Mutating a minibinder against a Clostridium IrrE N-terminal-like domain

Target sequence: MNKYEKLISEAQKQRIEVIEINLGTDKPCGKCIDNMIFINSRINIKDKYCILAEELGHYHLTVGNITNQSKIENRKQECIARRWSNRKLVRILDIIRAHEAGTRNRYELAEFIGVSESFLDECINYYKAKYGTCFTIDNYTVYFEPTLGIVKMF

Starting binder, 69 residues: MPDEEEFRREVLELLRSSGEGEREAVLLIERPEGDLLLYFRLRPDGTLEAAKVPPERFEEYRRRVRERR

Predicted structure:
């Protein structure tokens, strides 16, 4: 089962139905309506994977906040859902694993993790905003600037 | 990144092409695991609704959409 199919299975366990629909466009698009997530069927599997995660973020944000009655602007809600998808699909440990597998650049890293390069860039920027210039876990330090770097300490 | 406005725009085109007043449409999706009939409706407040239609009501919904020219 590829990563996209696995994420669909996770959604189904939460009673969220994922529906691929041909919208007549090649542009990445999707939307969560109630417990259904619609995804443009014409886009590649990496884009489908990223859009599904983002729409799952929208679903969880909406369900989780209904009782709070808080007023959240559409852009803020989309930003929060995008951050959720960034954390869901690309964890710091996943970056470390990709480096240990011998990836040499951003393209290879994105290919190993199974996301688009632009999505990976968003994730790196999210982690840079959250942790600053670097983050240390176990014997690894991950540097988010000036470019993504990983230092392993023995 | 999903473009929910792009999704909305494309569904509005479907509504315009298949129904009276650009307010509702049915869409049949053929799948190996079984056909899926979707009903879309644009509420007066601009909210986009979607629902699955049971197979036994398929002709009822198609007739309803066709008759509203």
């Amino acid at each position: 089962m590829n990563k996209y199919e696995k994420l669909i299975s996770e959604a189904q366990k939460q009673r969220i139905e994922v529906i691929e629909i041909n919208l007549g466009t090649d542009k990445p698009c999707g939307k969560c309506i109630d417990n259904m997530i619609f995804i443009n069927s014409r886009i590649n599997i990496k884009d489908k994977y990223c859009i599904l995660a983002e729409e799952l973020g929208h679903y969880h944000l909406t369900v989780g906040n209904i009782t709070n009655q808080s007023k959240i602007e559409n852009r803020k809600q989309e930003c929060i859902a995008r951050r959720w998808s960034n954390r869901k699909l690309v964890r710091i440990l996943d970056i470390i694993r990709a480096h240990e597998a011998g990836t040499r650049n951003r393209y290879e890293l994105a290919e190993f993790i199974g996301v688009s390069e632009s999505f990976l860039d968003e994730c790196i920027n999210y982690y840079k905003a959250k942790y600053g210039t670097c983050f240390t876990i176990d014997n690894y330090t991950v540097y988010f600037e000036p470019t993504l770097g990983i230092v392993k300490m023995f | 990144m999903p473009d929910e406005e792009e999704f909305r725009r494309e569904v509005l085109e479907l509504l315009r092409s298949s129904g009276e007043g650009e307010r509702e449409a049915v869409l049949l999706i053929e799948r190996p695991e079984g056909d899926l009939l979707l009903y879309f409706r644009l509420r007066p407040d601009g909210t986009l609704e979607a629902a699955k239609v049971p197979p036994e009501r398929f002709e009822e919904y198609r007739r309803r959409v066709r008759e509203r020219r």

The target was an IrrE N-terminal-like domain-containing protein from Clostridium. Its site combined nonpolar strand residues (Ile19, Ile21, Ile33, Met36, Phe38), loops including Leu23, Thr25 and Cys29, and charged residues such as Glu17, Lys31, Glu55 and Arg82. The binder faced it with its first helix and three strands.

All structures and binding changes were computed, and none was checked by measurement. Each step mutated the parent sequence, the best binder up to that point.

Step 1. Aspartate 3 was changed to glutamate and glutamate 4 to leucine, both in the first helix. Asp3 had grazed target Pro28, Cys29 and Gly30, while Glu4 had touched target His58 and formed a salt bridge with Lys31. According to the prediction, the variant bound worse than the parent, which was kept. No reliable pose emerged, but leucine may have been ill suited to such charged surroundings.

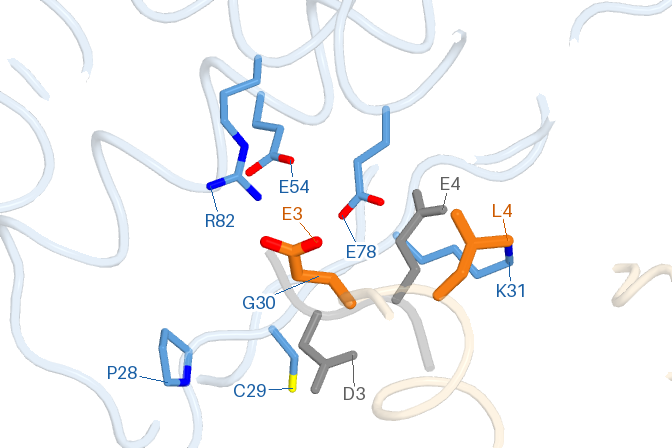
Aspartate 3 to glutamate and glutamate 4 to leucine near target Gly30, Lys31 and Arg82, with old side chains gray, new ones orange and target residues blue. Dashes in these pictures mark polar contacts in a single prediction; the text follows the consensus of the predictions, so the two can differ.

Step 2. Phenylalanine 40, which lay in the second strand against target Ile21 and Phe38, was mutated to glycine. For this variant, binding probably deteriorated sharply, and it was discarded. Its placement was uncertain. Glycine presumably removed a broad nonpolar contact and loosened the strand.

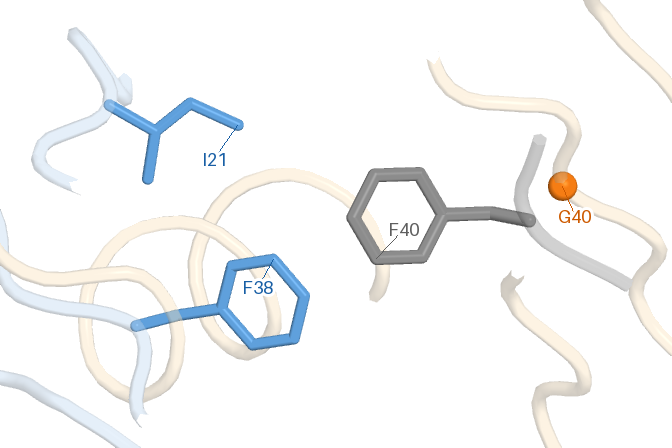
Phenylalanine 40 to glycine, with target Ile21 and Phe38.

Step 3. In the first helix, glutamate 4 went to serine and valine 11 to alanine. Glu4 had paired with target Lys31 close to the like-charged Glu55, and Val11 had brushed target Leu23. The mutations left predicted affinity about the same, so the parent stayed. Ser4 hydrogen-bonded to target Glu78, and Ala11 made no lasting contact. The new bond and reduced repulsion may have offset the lost salt bridge.

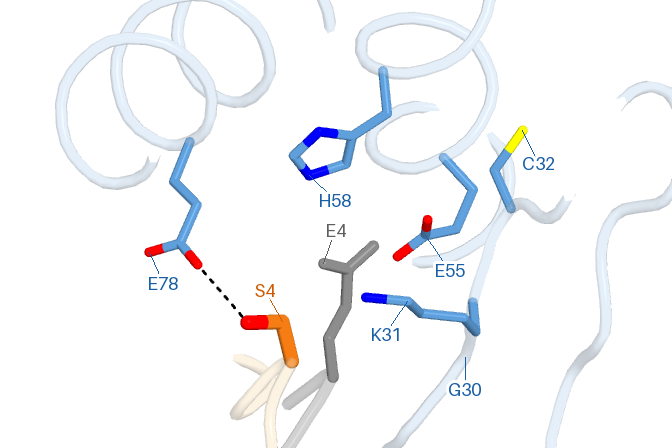
Glutamate 4 to serine, with target Lys31, Glu55, His58 and Glu78.

Step 4. Arginine 31, a loop residue only just reaching target Glu17, was changed to alanine. The alanine form was predicted to grip the target far less tightly and was dropped. It had no dependable pose. So faint a contact hardly explained the loss, though attraction between opposite charges can act at a distance.

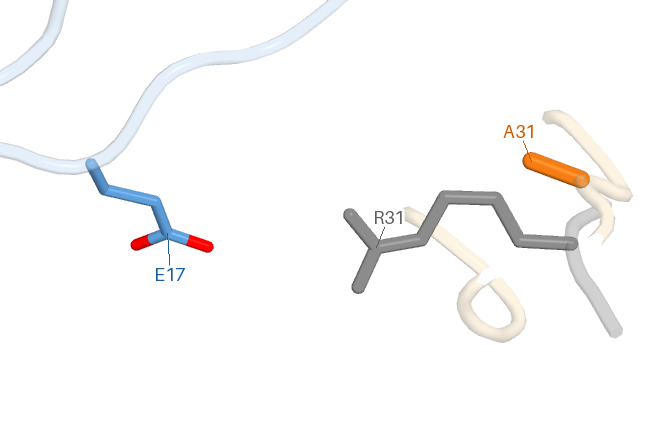
Arginine 31 to alanine, with target Glu17.

Step 5. Leucine 38, resting in the second strand on target Ile19 and Phe38, was mutated to arginine. Under this mutation, computed affinity went down steeply, and the parent was retained. The model found no convincing arrangement, probably because a long, charged side chain is costly to bury among nonpolar ones.

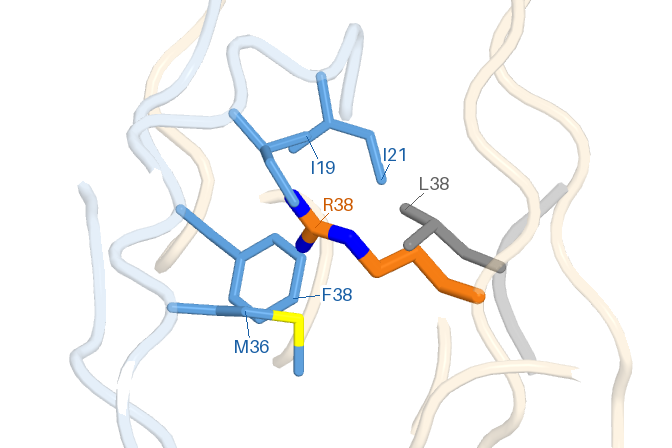
Leucine 38 to arginine, with target Ile19, Ile21, Met36 and Phe38.

Step 6. Glutamate 4 to leucine was combined with alanine 51 to valine in the third strand. Glu4 had contacted target Lys31 and His58, and Ala51 had skimmed target Met36. When both were made, predicted binding fell a long way, and neither was kept. The pose was again unresolved. Both Leu4 variants had fared poorly, casting suspicion on leucine, although it was never tested alone.

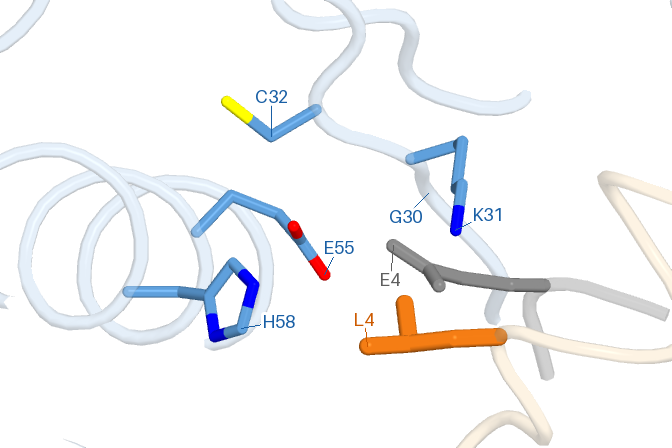
Glutamate 4 to leucine, with target Lys31, Glu55 and His58.

Step 7. Leucine 38, the neighbor of target Ile19 and Phe38, was changed to valine. According to the prediction, this variant bound better, and it became the parent. Val38 touched only target Phe38. Elsewhere, binder Phe7 gained target Cys29 and binder Leu27 lost target Ile21. These contacts offered no clear explanation, but valine, branched near the backbone, may have steadied the strand while staying nonpolar.

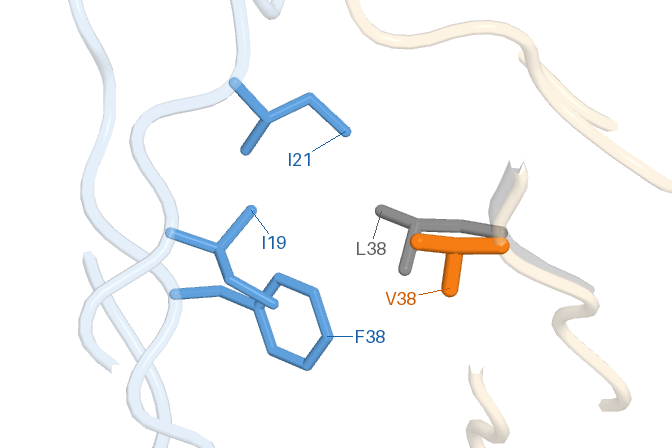
Leucine 38 to valine, with target Ile19, Ile21 and Phe38.

Step 8. Glutamate 10 in the first helix went to alanine, and leucine 48 in the third strand to isoleucine. Glu10 had met target Leu23 and Thr25, and Leu48 target Lys31 and Ile33. For this variant, binding probably improved, and both mutations were carried forward. Ala10 kept target Leu23, Ile48 kept target Ile33, and binder Glu6 gained a hydrogen bond to target Thr25. Removing a charge beside a leucine may have helped, as may isoleucine's preference for strands.

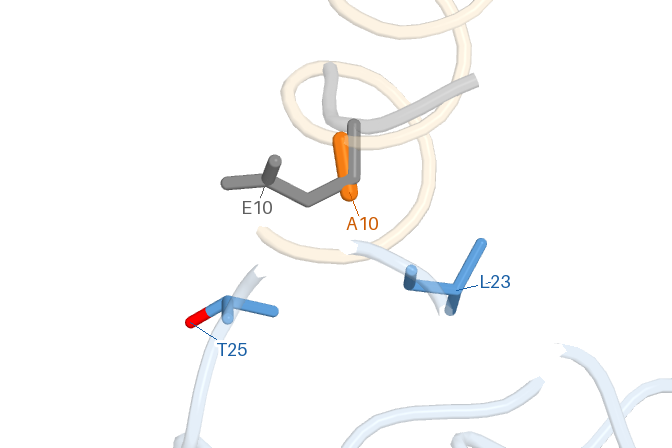
Glutamate 10 to alanine, with target Leu23 and Thr25.

Step 9. Arginine 31 was mutated to glutamate and alanine 50 to histidine. Arg31 by now formed a salt bridge with target Glu17, while Ala50 sat in the third strand against target Ile33 and Phe38. The mutations severely compromised predicted affinity and were rejected. No trustworthy pose was found. Charge repulsion at position 31, crowding at position 50, or both could have been responsible.

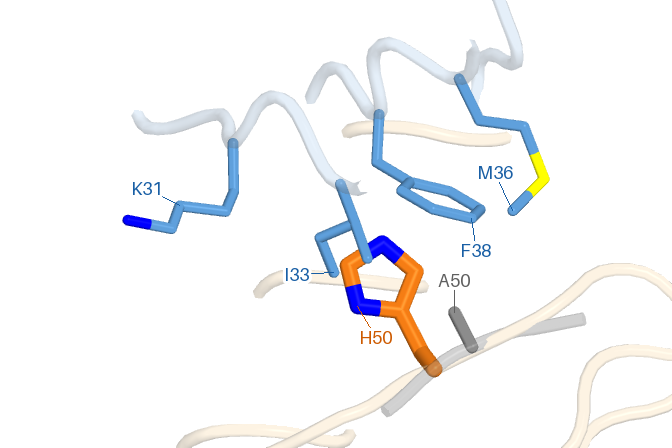
Alanine 50 to histidine, with target Lys31, Ile33, Met36 and Phe38.

Step 10. Glutamate 4 became aspartate, and lysine 52, in the third strand, became glutamate. Glu4 had made a salt bridge with target Lys31, and Lys52 another with target Glu17 while touching Met36. This form was expected to grip much less tightly, so the parent stood. The binder docked differently, with neither new residue in steady contact. Glu52 plausibly repelled target Glu17, and the shorter Asp4 may have lacked reach.

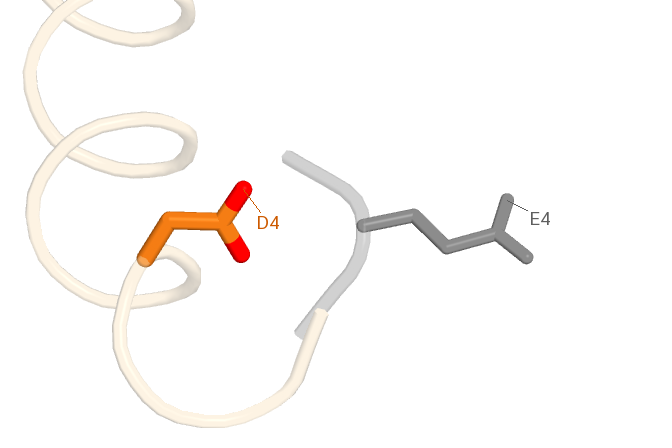
Glutamate 4 to aspartate, with no target residue near enough to draw.

Step 11. In the first helix, glutamate 6 went to lysine and phenylalanine 7 to methionine. Glu6 had hydrogen-bonded to target Thr25 and touched Lys27 and Cys29. Phe7 had nestled among target Leu23, Gly30, Lys31 and Phe38. Under these mutations, modelled affinity dropped heavily, and both were abandoned. The pose shifted, Lys6 only grazed target Cys29, and Met7 lost target Phe38. The missing ring, the lost hydrogen bond and a positive charge near target Lys27 were all possible causes.

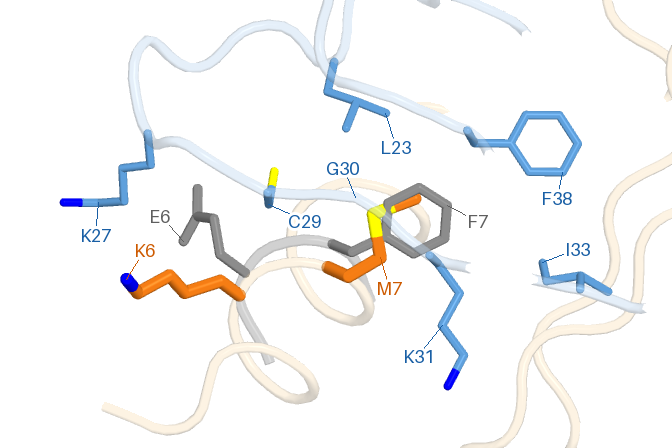
Phenylalanine 7 to methionine and glutamate 6 to lysine, with target Leu23, Lys27, Cys29 and Phe38.

Step 12. Arginine 31, the partner of target Glu17, was changed to methionine, and leucine 36, lying in the second strand on target Ile19, to alanine. With both made, predicted binding went down, and the parent remained. Met31 reached target Ile19, while Ala36 held no steady contact. The new packing apparently could not repay the loss of a salt bridge and the leucine together.

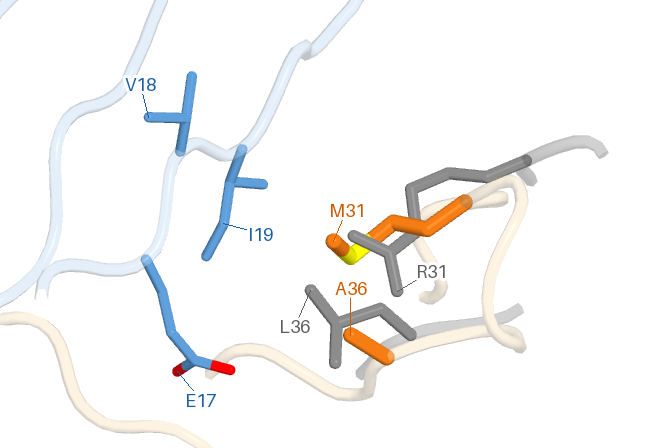
Arginine 31 to methionine and leucine 36 to alanine, with target Glu17, Val18 and Ile19.

Step 13. Aspartate 3 went to glutamate, and isoleucine 29, in the first strand, to valine. Asp3 had lightly touched target Pro28 and Cys29, and Ile29 had leaned on target Ile21. According to the prediction, the variant bound better, making it the new parent. Glu3 packed against target Pro28 and Ile51, formed a salt bridge with Arg82 and made a backbone hydrogen bond to Gly30, despite the nearby Glu54. Val29 touched both target Ile19 and Ile21. Glutamate's extra reach may have helped, but it had also been present in step 1, so valine or the rest of the sequence could have mattered.

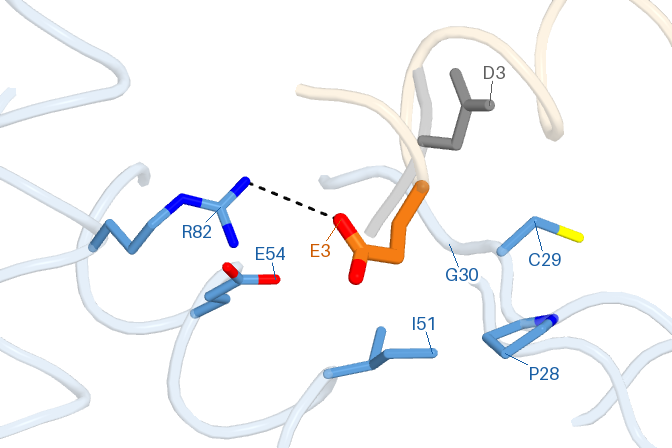
Aspartate 3 to glutamate, with target Pro28, Gly30, Ile51, Glu54 and Arg82.

Step 14. Phenylalanine 40 was mutated to histidine and lysine 52 to glutamate. Phe40 had covered target Ile21 and Phe38, and Lys52 had paired with target Glu17. For this variant, binding probably deteriorated greatly, and it was set aside. The binder took another pose in which neither residue held contact. A more polar ring on a nonpolar patch and a reversed charge were both plausible liabilities.

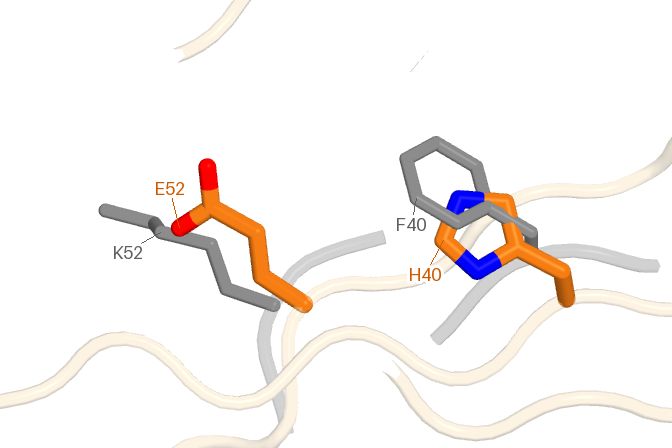
Phenylalanine 40 to histidine and lysine 52 to glutamate, with no target residue within drawing range.

Step 15. Phenylalanine 7, surrounded by target Leu23, Gly30, Lys31, Ile33 and Phe38, was changed to histidine. The mutation cut predicted affinity drastically and was not kept. The binder settled in a different pose, with His7 making no stable contact. This largely nonpolar spot seemed to need phenylalanine's larger, more hydrophobic ring.

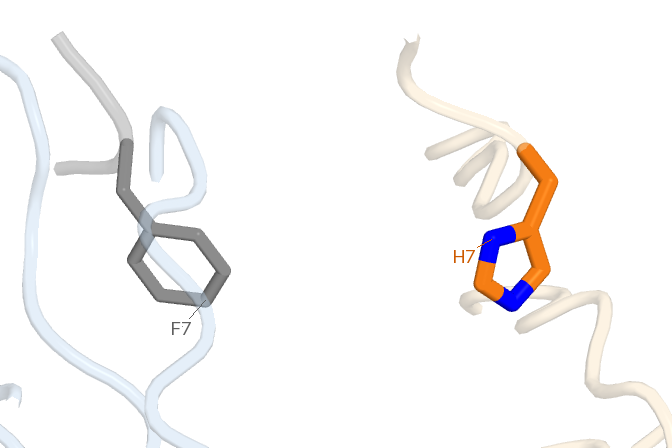
Phenylalanine 7 to histidine, with no target residue close enough to show.

Step 16. Valine 38, in contact with target Phe38, was mutated to proline. The proline form was predicted to grip far less tightly, leaving the parent unchanged. Pro38 made no steady contact, and binder Glu3 lost its bonds to target Gly30 and Arg82. Lacking a backbone amide hydrogen, proline probably distorted the strand.

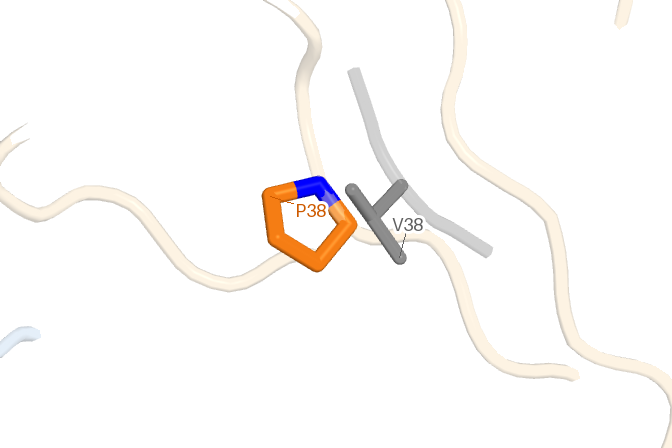
Valine 38 to proline, with no target residue near enough to appear.

The best design came from step 13 and carried Glu3, Ala10, Val29, Val38 and Ile48. It had a confidently modelled interface and was predicted to bind far better than the start.

Final binder: MPEEEEFRRAVLELLRSSGEGEREAVLLVERPEGDLLVYFRLRPDGTIEAAKVPPERFEEYRRRVRERR

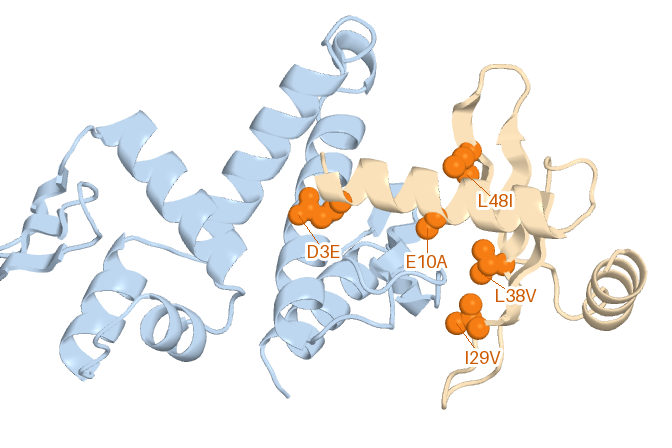
The final complex, with the target pale blue, the binder pale orange and side chains that differ from the start as orange spheres.

The predictions favored a nonpolar center on the binder: Phe7 among target Leu23, Ile33 and Phe38, Phe40 on target Ile21 and Phe38, and a compact valine at position 38. Binder Val29, Leu36 and Ala50 extended this surface, though none was tested alone. Around the edge, the favored design placed Arg31 and Lys52 against target Glu17, Glu3 against target Arg82, and Glu6 against target Thr25. Binder position 4 appeared to accept glutamate or serine.

The predictions argued against histidine at binder position 7, glycine at 40, arginine or proline at 38, and alanine at 31. On the weaker evidence of paired mutations, they also discouraged leucine at 4, a bulky residue at 50, and acidic side chains facing target Glu17.